# Varying a minibinder against cytochrome c oxidase subunit VIb

The binder covers a largely helical surface of eukaryotic cytochrome c oxidase subunit VIb, where aromatic and other nonpolar side chains lie among arginines, lysines and glutamates. It is a 94-residue minibinder that meets this surface with its first and third helices.

Target sequence: MGWFSPSDDKTATKPTSADSIAPNRSQRVRCWEARDALFKCLDANSIIDSMKDKDLVTEKCGKEDVEFRKKCVASWVDYFKKRRVMEYKKEQMLKGLAKEGAVKMDVPLPPPKA

Starting binder: QKQSPRQLKEAYLFDLKNAAKTLASVLRKASPSNAKLAIKKKTKYMELYNEASNNPNMVVTEEQFEQAEQSFEEVLEIVMDIEEEAEEQEAQQQ

Predicted starting complex, target first:
Amino acid sequence: MGWFSPSDDKTATKPTSADSIAPNRSQRVRCWEARDALFKCLDANSIIDSMKDKDLVTEKCGKEDVEFRKKCVASWVDYFKKRRVMEYKKEQMLKGLAKEGAVKMDVPLPPPKA
Amino acid sequence: QKQSPRQLKEAYLFDLKNAAKTLASVLRKASPSNAKLAIKKKTKYMELYNEASNNPNMVVTEEQFEQAEQSFEEVLEIVMDIEEEAEEQEAQQQ
Repeated sequence: MGWFSPSDDKTATKPTSADSIAPNRSQRVRCWEARDALFKCLDANSIIDSMKDKDLVTEKCGKEDVEFRKKCVASWVDYFKKRRVMEYKKEQMLKGLAKEGAVKMDVPLPPPKA
Repeated sequence: QKQSPRQLKEAYLFDLKNAAKTLASVLRKASPSNAKLAIKKKTKYMELYNEASNNPNMVVTEEQFEQAEQSFEEVLEIVMDIEEEAEEQEAQQQ
């Protein structure tokens, strides 16, 4: 799934000591990059639900998780982590249906997509 | 990816249900204009979901499946805008 990075004429302010500044459009891209880095690490370590496997995430992907939580608003962090689990569940559901529905193909045809 | 009729319908239902749930989860934070947009989208997805869910003989086409996947990207943009506005309002009021 691709994220669109809209043009924003407001520069992301560099808050020297503020820790609760709402993100703008340019900070959205930095958040997405940190998200992708974390999720790539989670994939490499076979971690699906990072909210349930917190100790493992800290051990294997702790740097990525810290950066993600720094670059993103907390509600976005929660949203993206939940979304990852939801997408995994969808894939598992479809794989289960493929076993039931395509276990015996009507004809011995090549796979429909290579 | 080729998918059977059952896979298309279940994916369609899954996508619509989760898109609607996602929009519902952010409504309390939304500005009036974003809430109106989110409710409009949620209502459309719920109507499509109910149509397919309540008719066991309905066949979901690949076109409908693709439209449900593409609408999910729109939902994410709406959610991101709502969340950004809510965080901005909190920062300004404090």

The structures and binding outcomes here are all computer predictions, not measurements. Each variant is made from the best design so far, called the parent, and compared with it. Mutations are always in the binder.

## 1. E84Y

Q: What does E84Y do in the third helix?

A: Predicted binding is about the same, so the starting design remains the parent. Tyrosine gives up glutamate's salt bridge to target R28 but still touches W76, adds contact with N24 and hydrogen-bonds to Q27 as the binder shifts. These changes may cancel out.

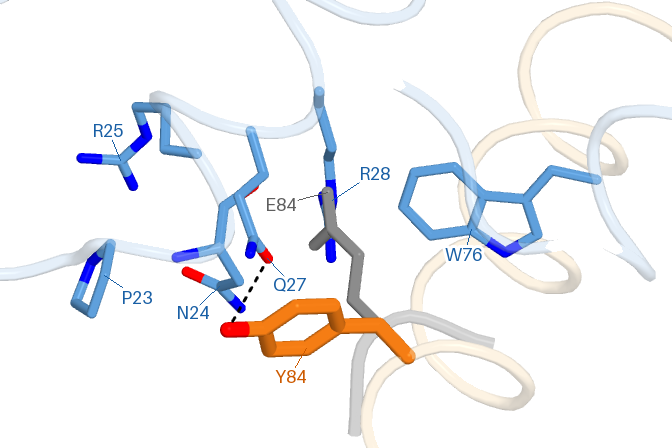
E84Y, with the old side chain in gray, the new one in orange, and target residues including N24, Q27, R28 and W76 in blue. Each close-up shows one of several predicted models, with close polar atoms joined by dashes; the description keeps to bonds found in a majority of the models.

## 2. Q3L

Q: How does Q3L fare in the N-terminal loop?

A: It brings a large predicted gain and is carried forward. Glutamine only grazes target L94, and leucine makes no lasting contact. The binder settles differently, but the contacts do not explain the gain.

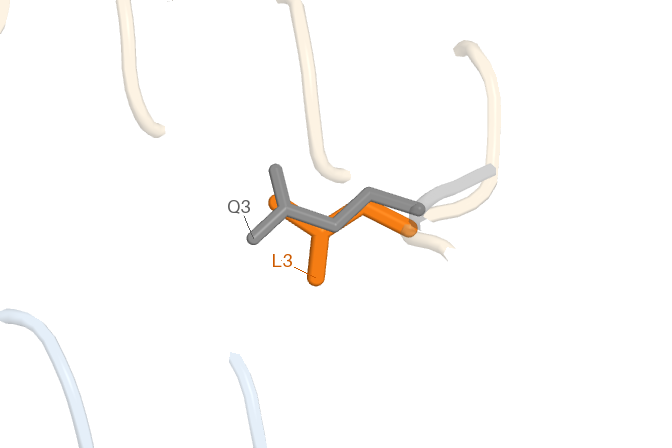
Q3L, with the old binder overlaid on the new pose and no target residue near enough to draw.

## 3. F14Q

Q: What follows from F14Q in the first helix?

A: A large predicted loss follows, and the parent stays. Phenylalanine rests against target M86, K90 and M93, whereas glutamine finds no stable partner and the binder moves. The two methionines and the lysine's carbon chain probably need a broad nonpolar surface against them.

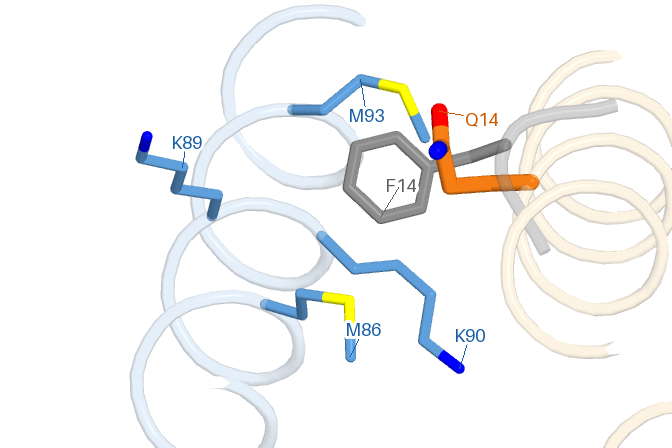
F14Q beside target M86, K89, K90 and M93.

## 4. F72Q

Q: And the same exchange in the third helix, F72Q?

A: This one is a predicted gain and joins Q3L in the parent. Phenylalanine lies against target R83, while glutamine only brushes Y79 and R83. The pose changes, and binder M80 gains a backbone hydrogen bond to target W76. Removing the ring may let the helix seat better.

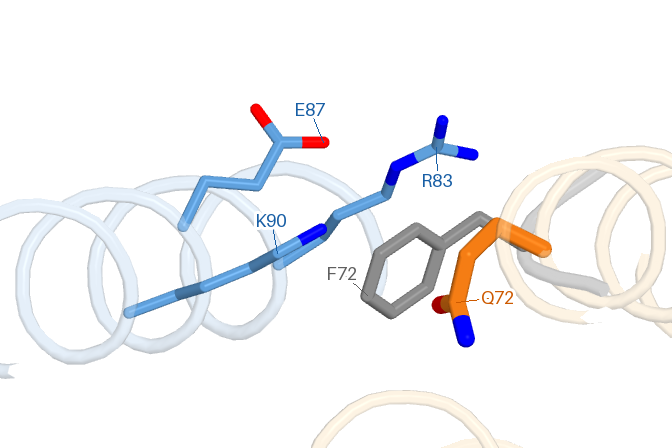
F72Q with target R83, E87 and K90.

## 5. M80V

Q: How does the third helix respond to M80V?

A: The variant shows a predicted loss and is set aside. Methionine reaches target R28, W76 and F80. Valine keeps the first two contacts but loses F80 and the backbone hydrogen bond to W76. Its short, branched side chain seems unable to reach across this aromatic patch.

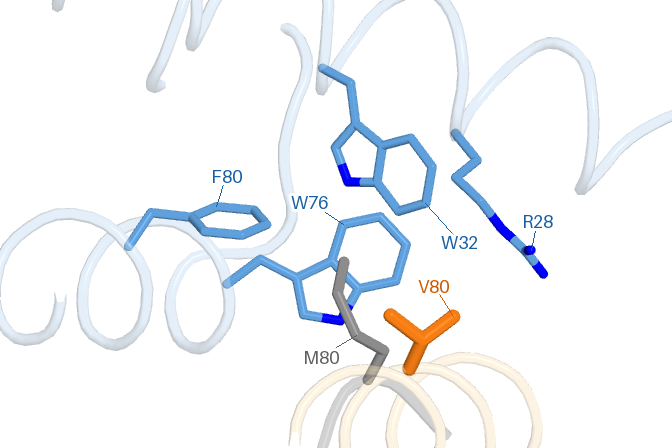
M80V among target R28, W32, W76 and F80.

## 6. E83N

Q: What happens one turn further along, with E83N?

A: There is a predicted loss, so glutamate stays. Both side chains hydrogen-bond to target S75 and lie against S75 and W76, which leaves the result largely unexplained. Elsewhere, binder M80 loses its backbone hydrogen bond to target W76, though that need not be the cause.

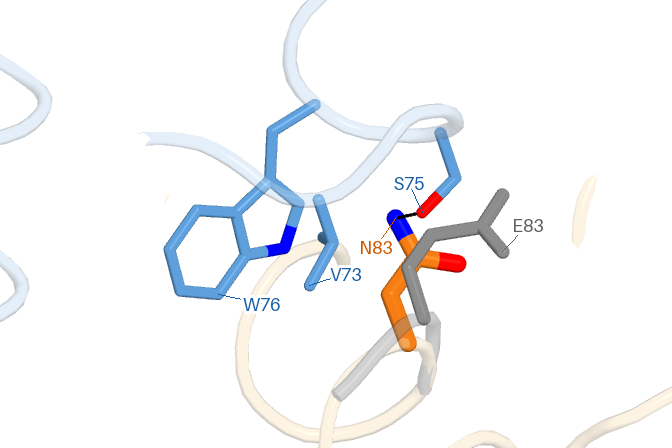
E83N near target V73, S75 and W76.

## 7. A11Y

Q: What is the effect of A11Y in the first helix?

A: The predicted loss is large, and alanine is retained. Its methyl group sits against target L94, while the tyrosine variant has no reliably modelled pose. The helices plausibly approach too closely here to admit a ring.

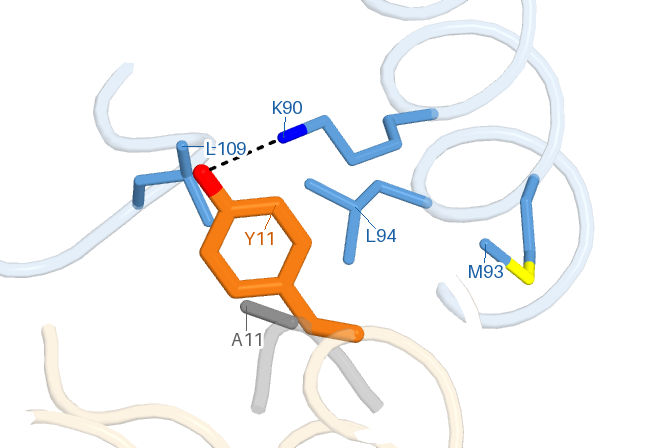
A11Y with target K90, M93, L94 and L109.

## 8. F14Y

Q: How does F14Y, which adds a hydroxyl to the ring, compare?

A: It is predicted to be about level with the parent and is not adopted. Tyrosine keeps the packing against target M86, K90 and M93, loses K89, and hydrogen-bonds to the M86 backbone. Binder E77 gains a salt bridge to target R28, but binder D15 nears the like-charged target E87 and binder M80 loses its backbone hydrogen bond. Keeping the ring appears to preserve what matters most.

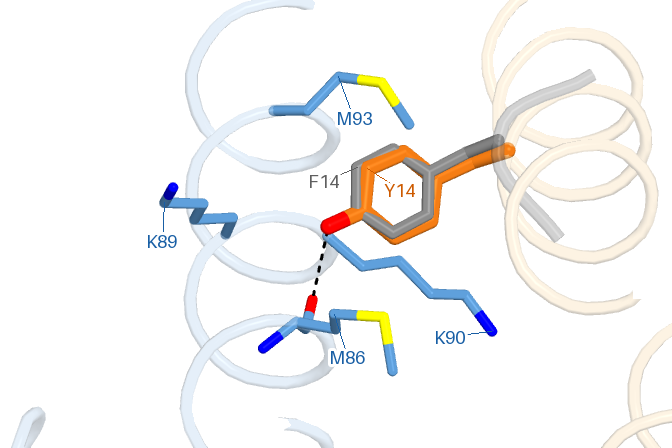
F14Y against target M86, K89, K90 and M93.

## 9. Q7F

Q: What comes of Q7F, early in the first helix?

A: A predicted loss leaves the parent in place. Glutamine touches target L94 and L97 and hydrogen-bonds to the L94 backbone. Phenylalanine keeps only the L94 packing, the pose shifts, and binder M80 loses its backbone hydrogen bond. The glutamine's amide may help align the helix in a way a ring cannot.

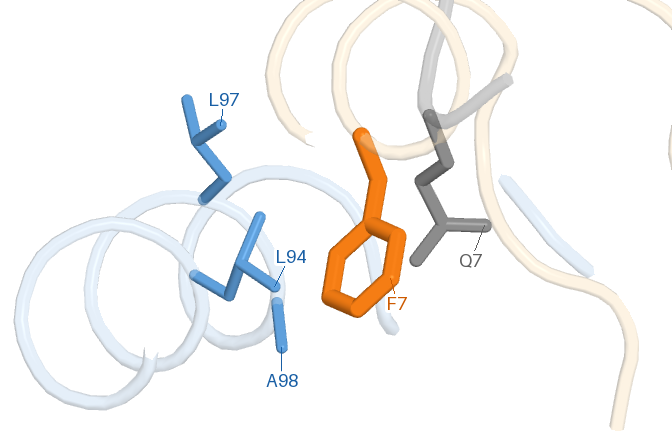
Q7F beside target L94, L97 and A98.

## 10. E77Q

Q: What does E77Q do by removing a charge from the third helix?

A: The prediction hardly moves, and the parent is kept. Glutamate has no consistent target contact in this parent, while glutamine hydrogen-bonds to target R28. Such a bond may add little because water competes for both partners.

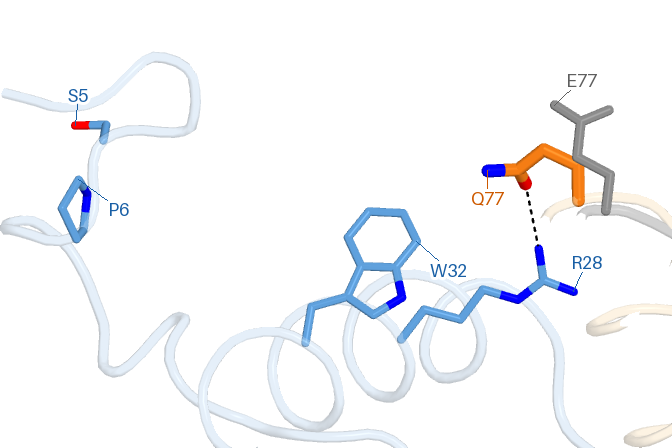
E77Q with target S5, P6, R28 and W32.

## 11. F14Q

Q: How does F14Q fare now that the parent carries F72Q?

A: Again it gives a large predicted loss and is dropped. Phenylalanine's packing against target M86, K89, K90 and M93 shrinks to a glancing contact between glutamine and K90. The same outcome in two backgrounds suggests that the ring is an anchor.

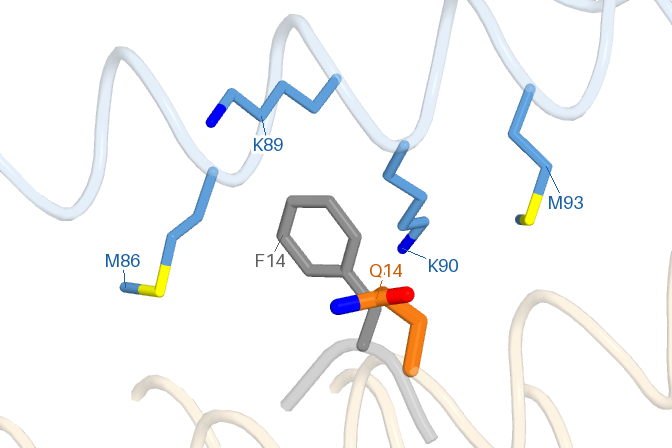
F14Q facing target M86, K89, K90 and M93.

## 12. D15Y

Q: What about D15Y at the neighbouring position?

A: The variant suffers a large predicted loss, so aspartate remains. Its salt bridge to target K90 gives way to tyrosine hydrogen bonds with target E87 and K90. The binder shifts, its E69 loses a salt bridge to K90, and its F14 parts from target K89 and M93. The new bonds apparently cannot repay this disruption.

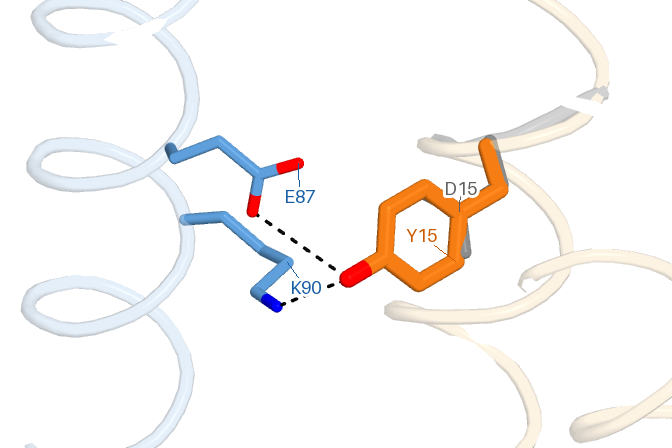
D15Y near target E87 and K90, with the old binder overlaid on the new pose.

## 13. D15F

Q: How does D15F, a ring without the hydroxyl, behave?

A: It too is a large predicted loss and is not kept. Aspartate both touches target K90 and pairs with its charge, a pairing phenylalanine cannot make. No dependable pose emerges, so the new contacts are unknown.

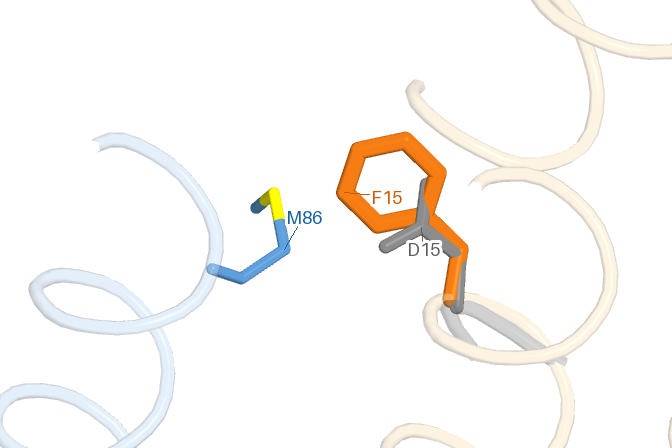
D15F near target M86, with the old binder overlaid on the new pose.

## 14. D15W

Q: Where does D15W leave the design?

A: It falls well behind the parent, a large predicted loss, and aspartate stays. The tryptophan variant cannot be placed on the target with confidence. All three aromatic replacements remove the charge that pairs with target K90 and add bulk, so either change could be responsible.

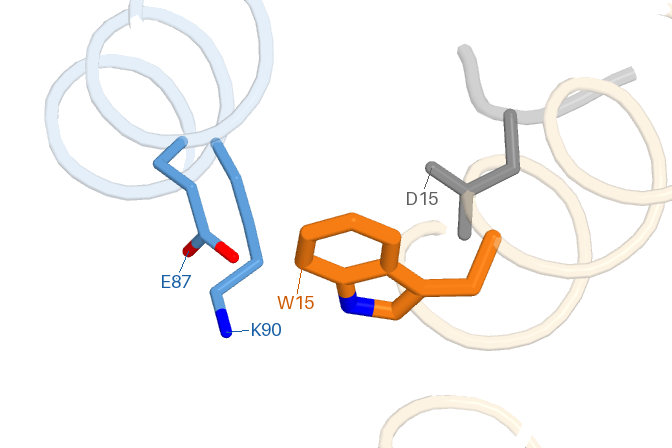
D15W with target E87 and K90.

## 15. E83F

Q: Back in the third helix, what does E83F do?

A: Predicted binding is essentially unchanged, and the parent stands. Phenylalanine lies against target S75 and W76 without glutamate's hydrogen bond to S75. Binder M80 gains contact with target Y79 and loses its backbone hydrogen bond. Since E83N also loses that backbone bond and the charge, neither alone seems to explain its poorer result.

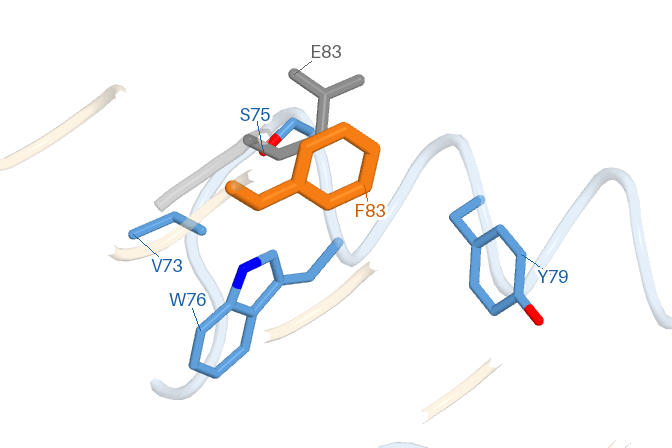
E83F beside target V73, S75, W76 and Y79.

## 16. Q7E

Q: What results from Q7E, an acid in place of an amide?

A: The result is a predicted loss, and glutamine is retained. Glutamate still touches target L94 and L97, but the hydrogen bond moves from the backbone of L94 to that of A98, and binder D15 loses its packing against target K90. Like phenylalanine, a charged glutamate side chain cannot donate a hydrogen bond, which may explain both losses.

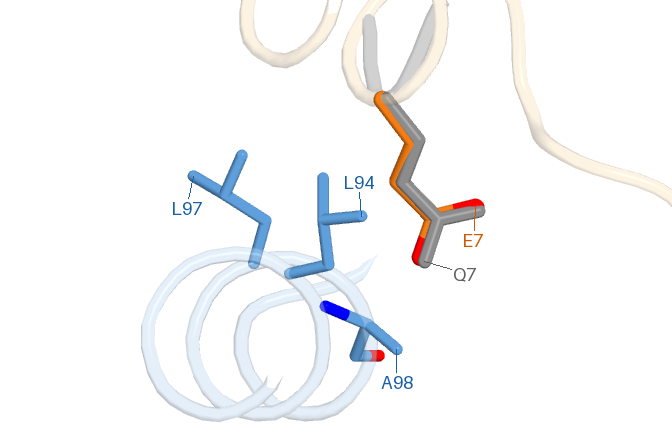
Q7E with target L94, L97 and A98, the old binder overlaid on the new pose.

## 17. L76D

Q: How does L76D fare in the middle of the third helix?

A: It yields a predicted gain and becomes part of the parent. Leucine rests against target Y79 and F80. Aspartate keeps both contacts, hydrogen-bonds to Y79 and takes over from binder E73 as the salt-bridge partner of target R83. Binder E87 gains hydrogen bonds to target S75, although binder D15 nears the like-charged target E87. A short acid probably suits a site that offers a hydroxyl and a positive charge.

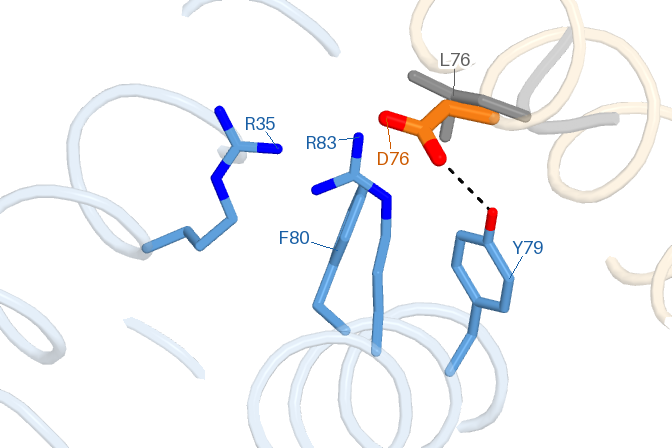
L76D among target R35, Y79, F80 and R83.

## 18. D76K

Q: What happens when D76K reverses that charge?

A: The reversal brings a predicted loss and is discarded. Lysine still touches target Y79 and F80 but lacks aspartate's bonds to Y79 and R83. Binder E73 pairs with R83 again, and binder E87 loses its hydrogen bonds to target S75. A positive side chain is likely a poorer neighbour for the arginine.

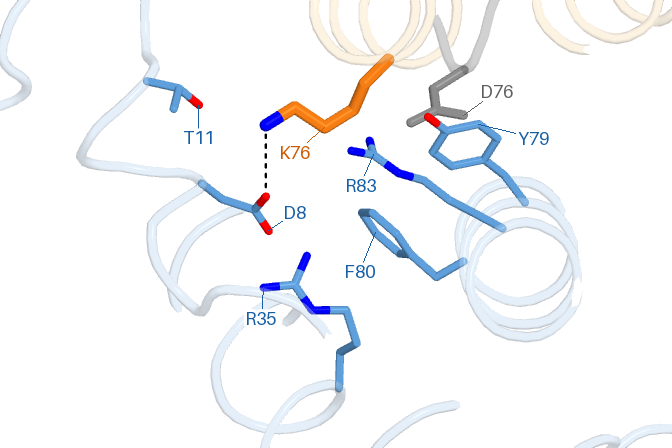
D76K with target residues including R35, Y79, F80 and R83.

## 19. D76Y

Q: And what does D76Y do at the same site?

A: It produces a large predicted loss, so aspartate is kept. Tyrosine touches target Y79 and F80 and hydrogen-bonds to W32, but gives up the bonds to Y79 and R83. The binder shifts, and its M80 loses contact with target R28 and W32. Besides lacking the charge, the ring may displace this neighbouring methionine.

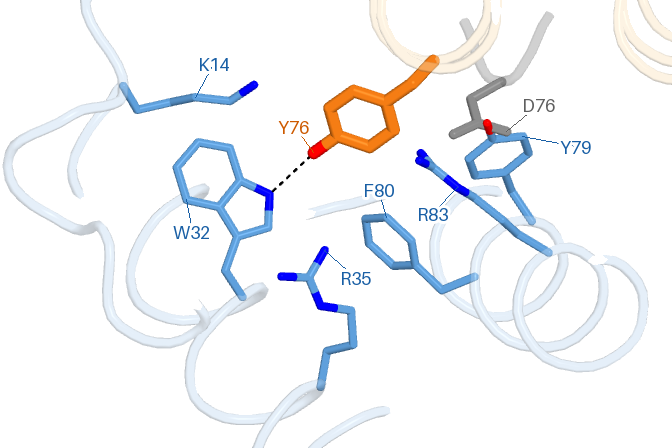
D76Y with target residues including W32, Y79, F80 and R83.

## The resulting design and what the target favors

The best design is Q3L+F72Q+L76D, a large predicted gain over the start, with a confidently modelled interface.

Final binder: QKLSPRQLKEAYLFDLKNAAKTLASVLRKASPSNAKLAIKKKTKYMELYNEASNNPNMVVTEEQFEQAEQSQEEVDEIVMDIEEEAEEQEAQQQ

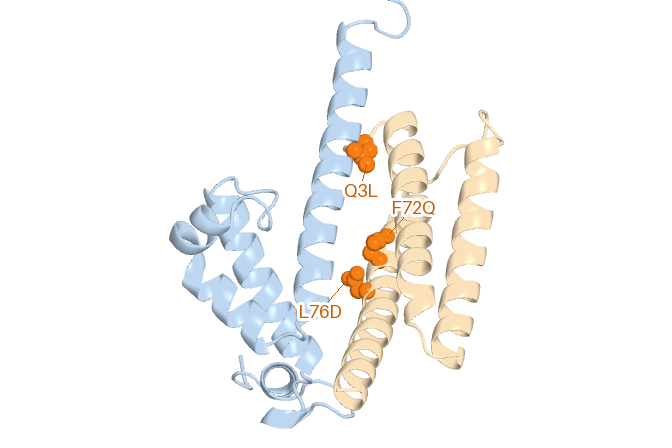
The final complex, with the target in pale blue, the binder in pale orange and the side chains changed by Q3L+F72Q+L76D as orange spheres.

On the binder's first helix, the predictions favor phenylalanine or tyrosine at position 14 against target M86, K90 and M93. They also favor a small alanine at 11 against target L94, glutamine at 7 to bond with the L94 backbone, and aspartate at 15 to pair with target K90.

On the third helix, they favor aspartate at 76 for target Y79 and R83, and a long, flexible methionine at 80 for target R28, W32, W76 and F80. In the final model, binder E77, D81 and E84 all pair with target R28, though 77 and 84 each tolerate the uncharged replacement tried. Leucine at 3 and glutamine at 72 are preferred despite making little or no contact.

The predictions argue against aromatic rings at binder positions 7, 11 and 15, glutamine at 14, lysine or tyrosine at 76, valine at 80 and asparagine at 83. An added hydrogen bond is not enough to ensure a predicted gain, and appears most useful when the surrounding packing is preserved and the target's positive charges keep their partners.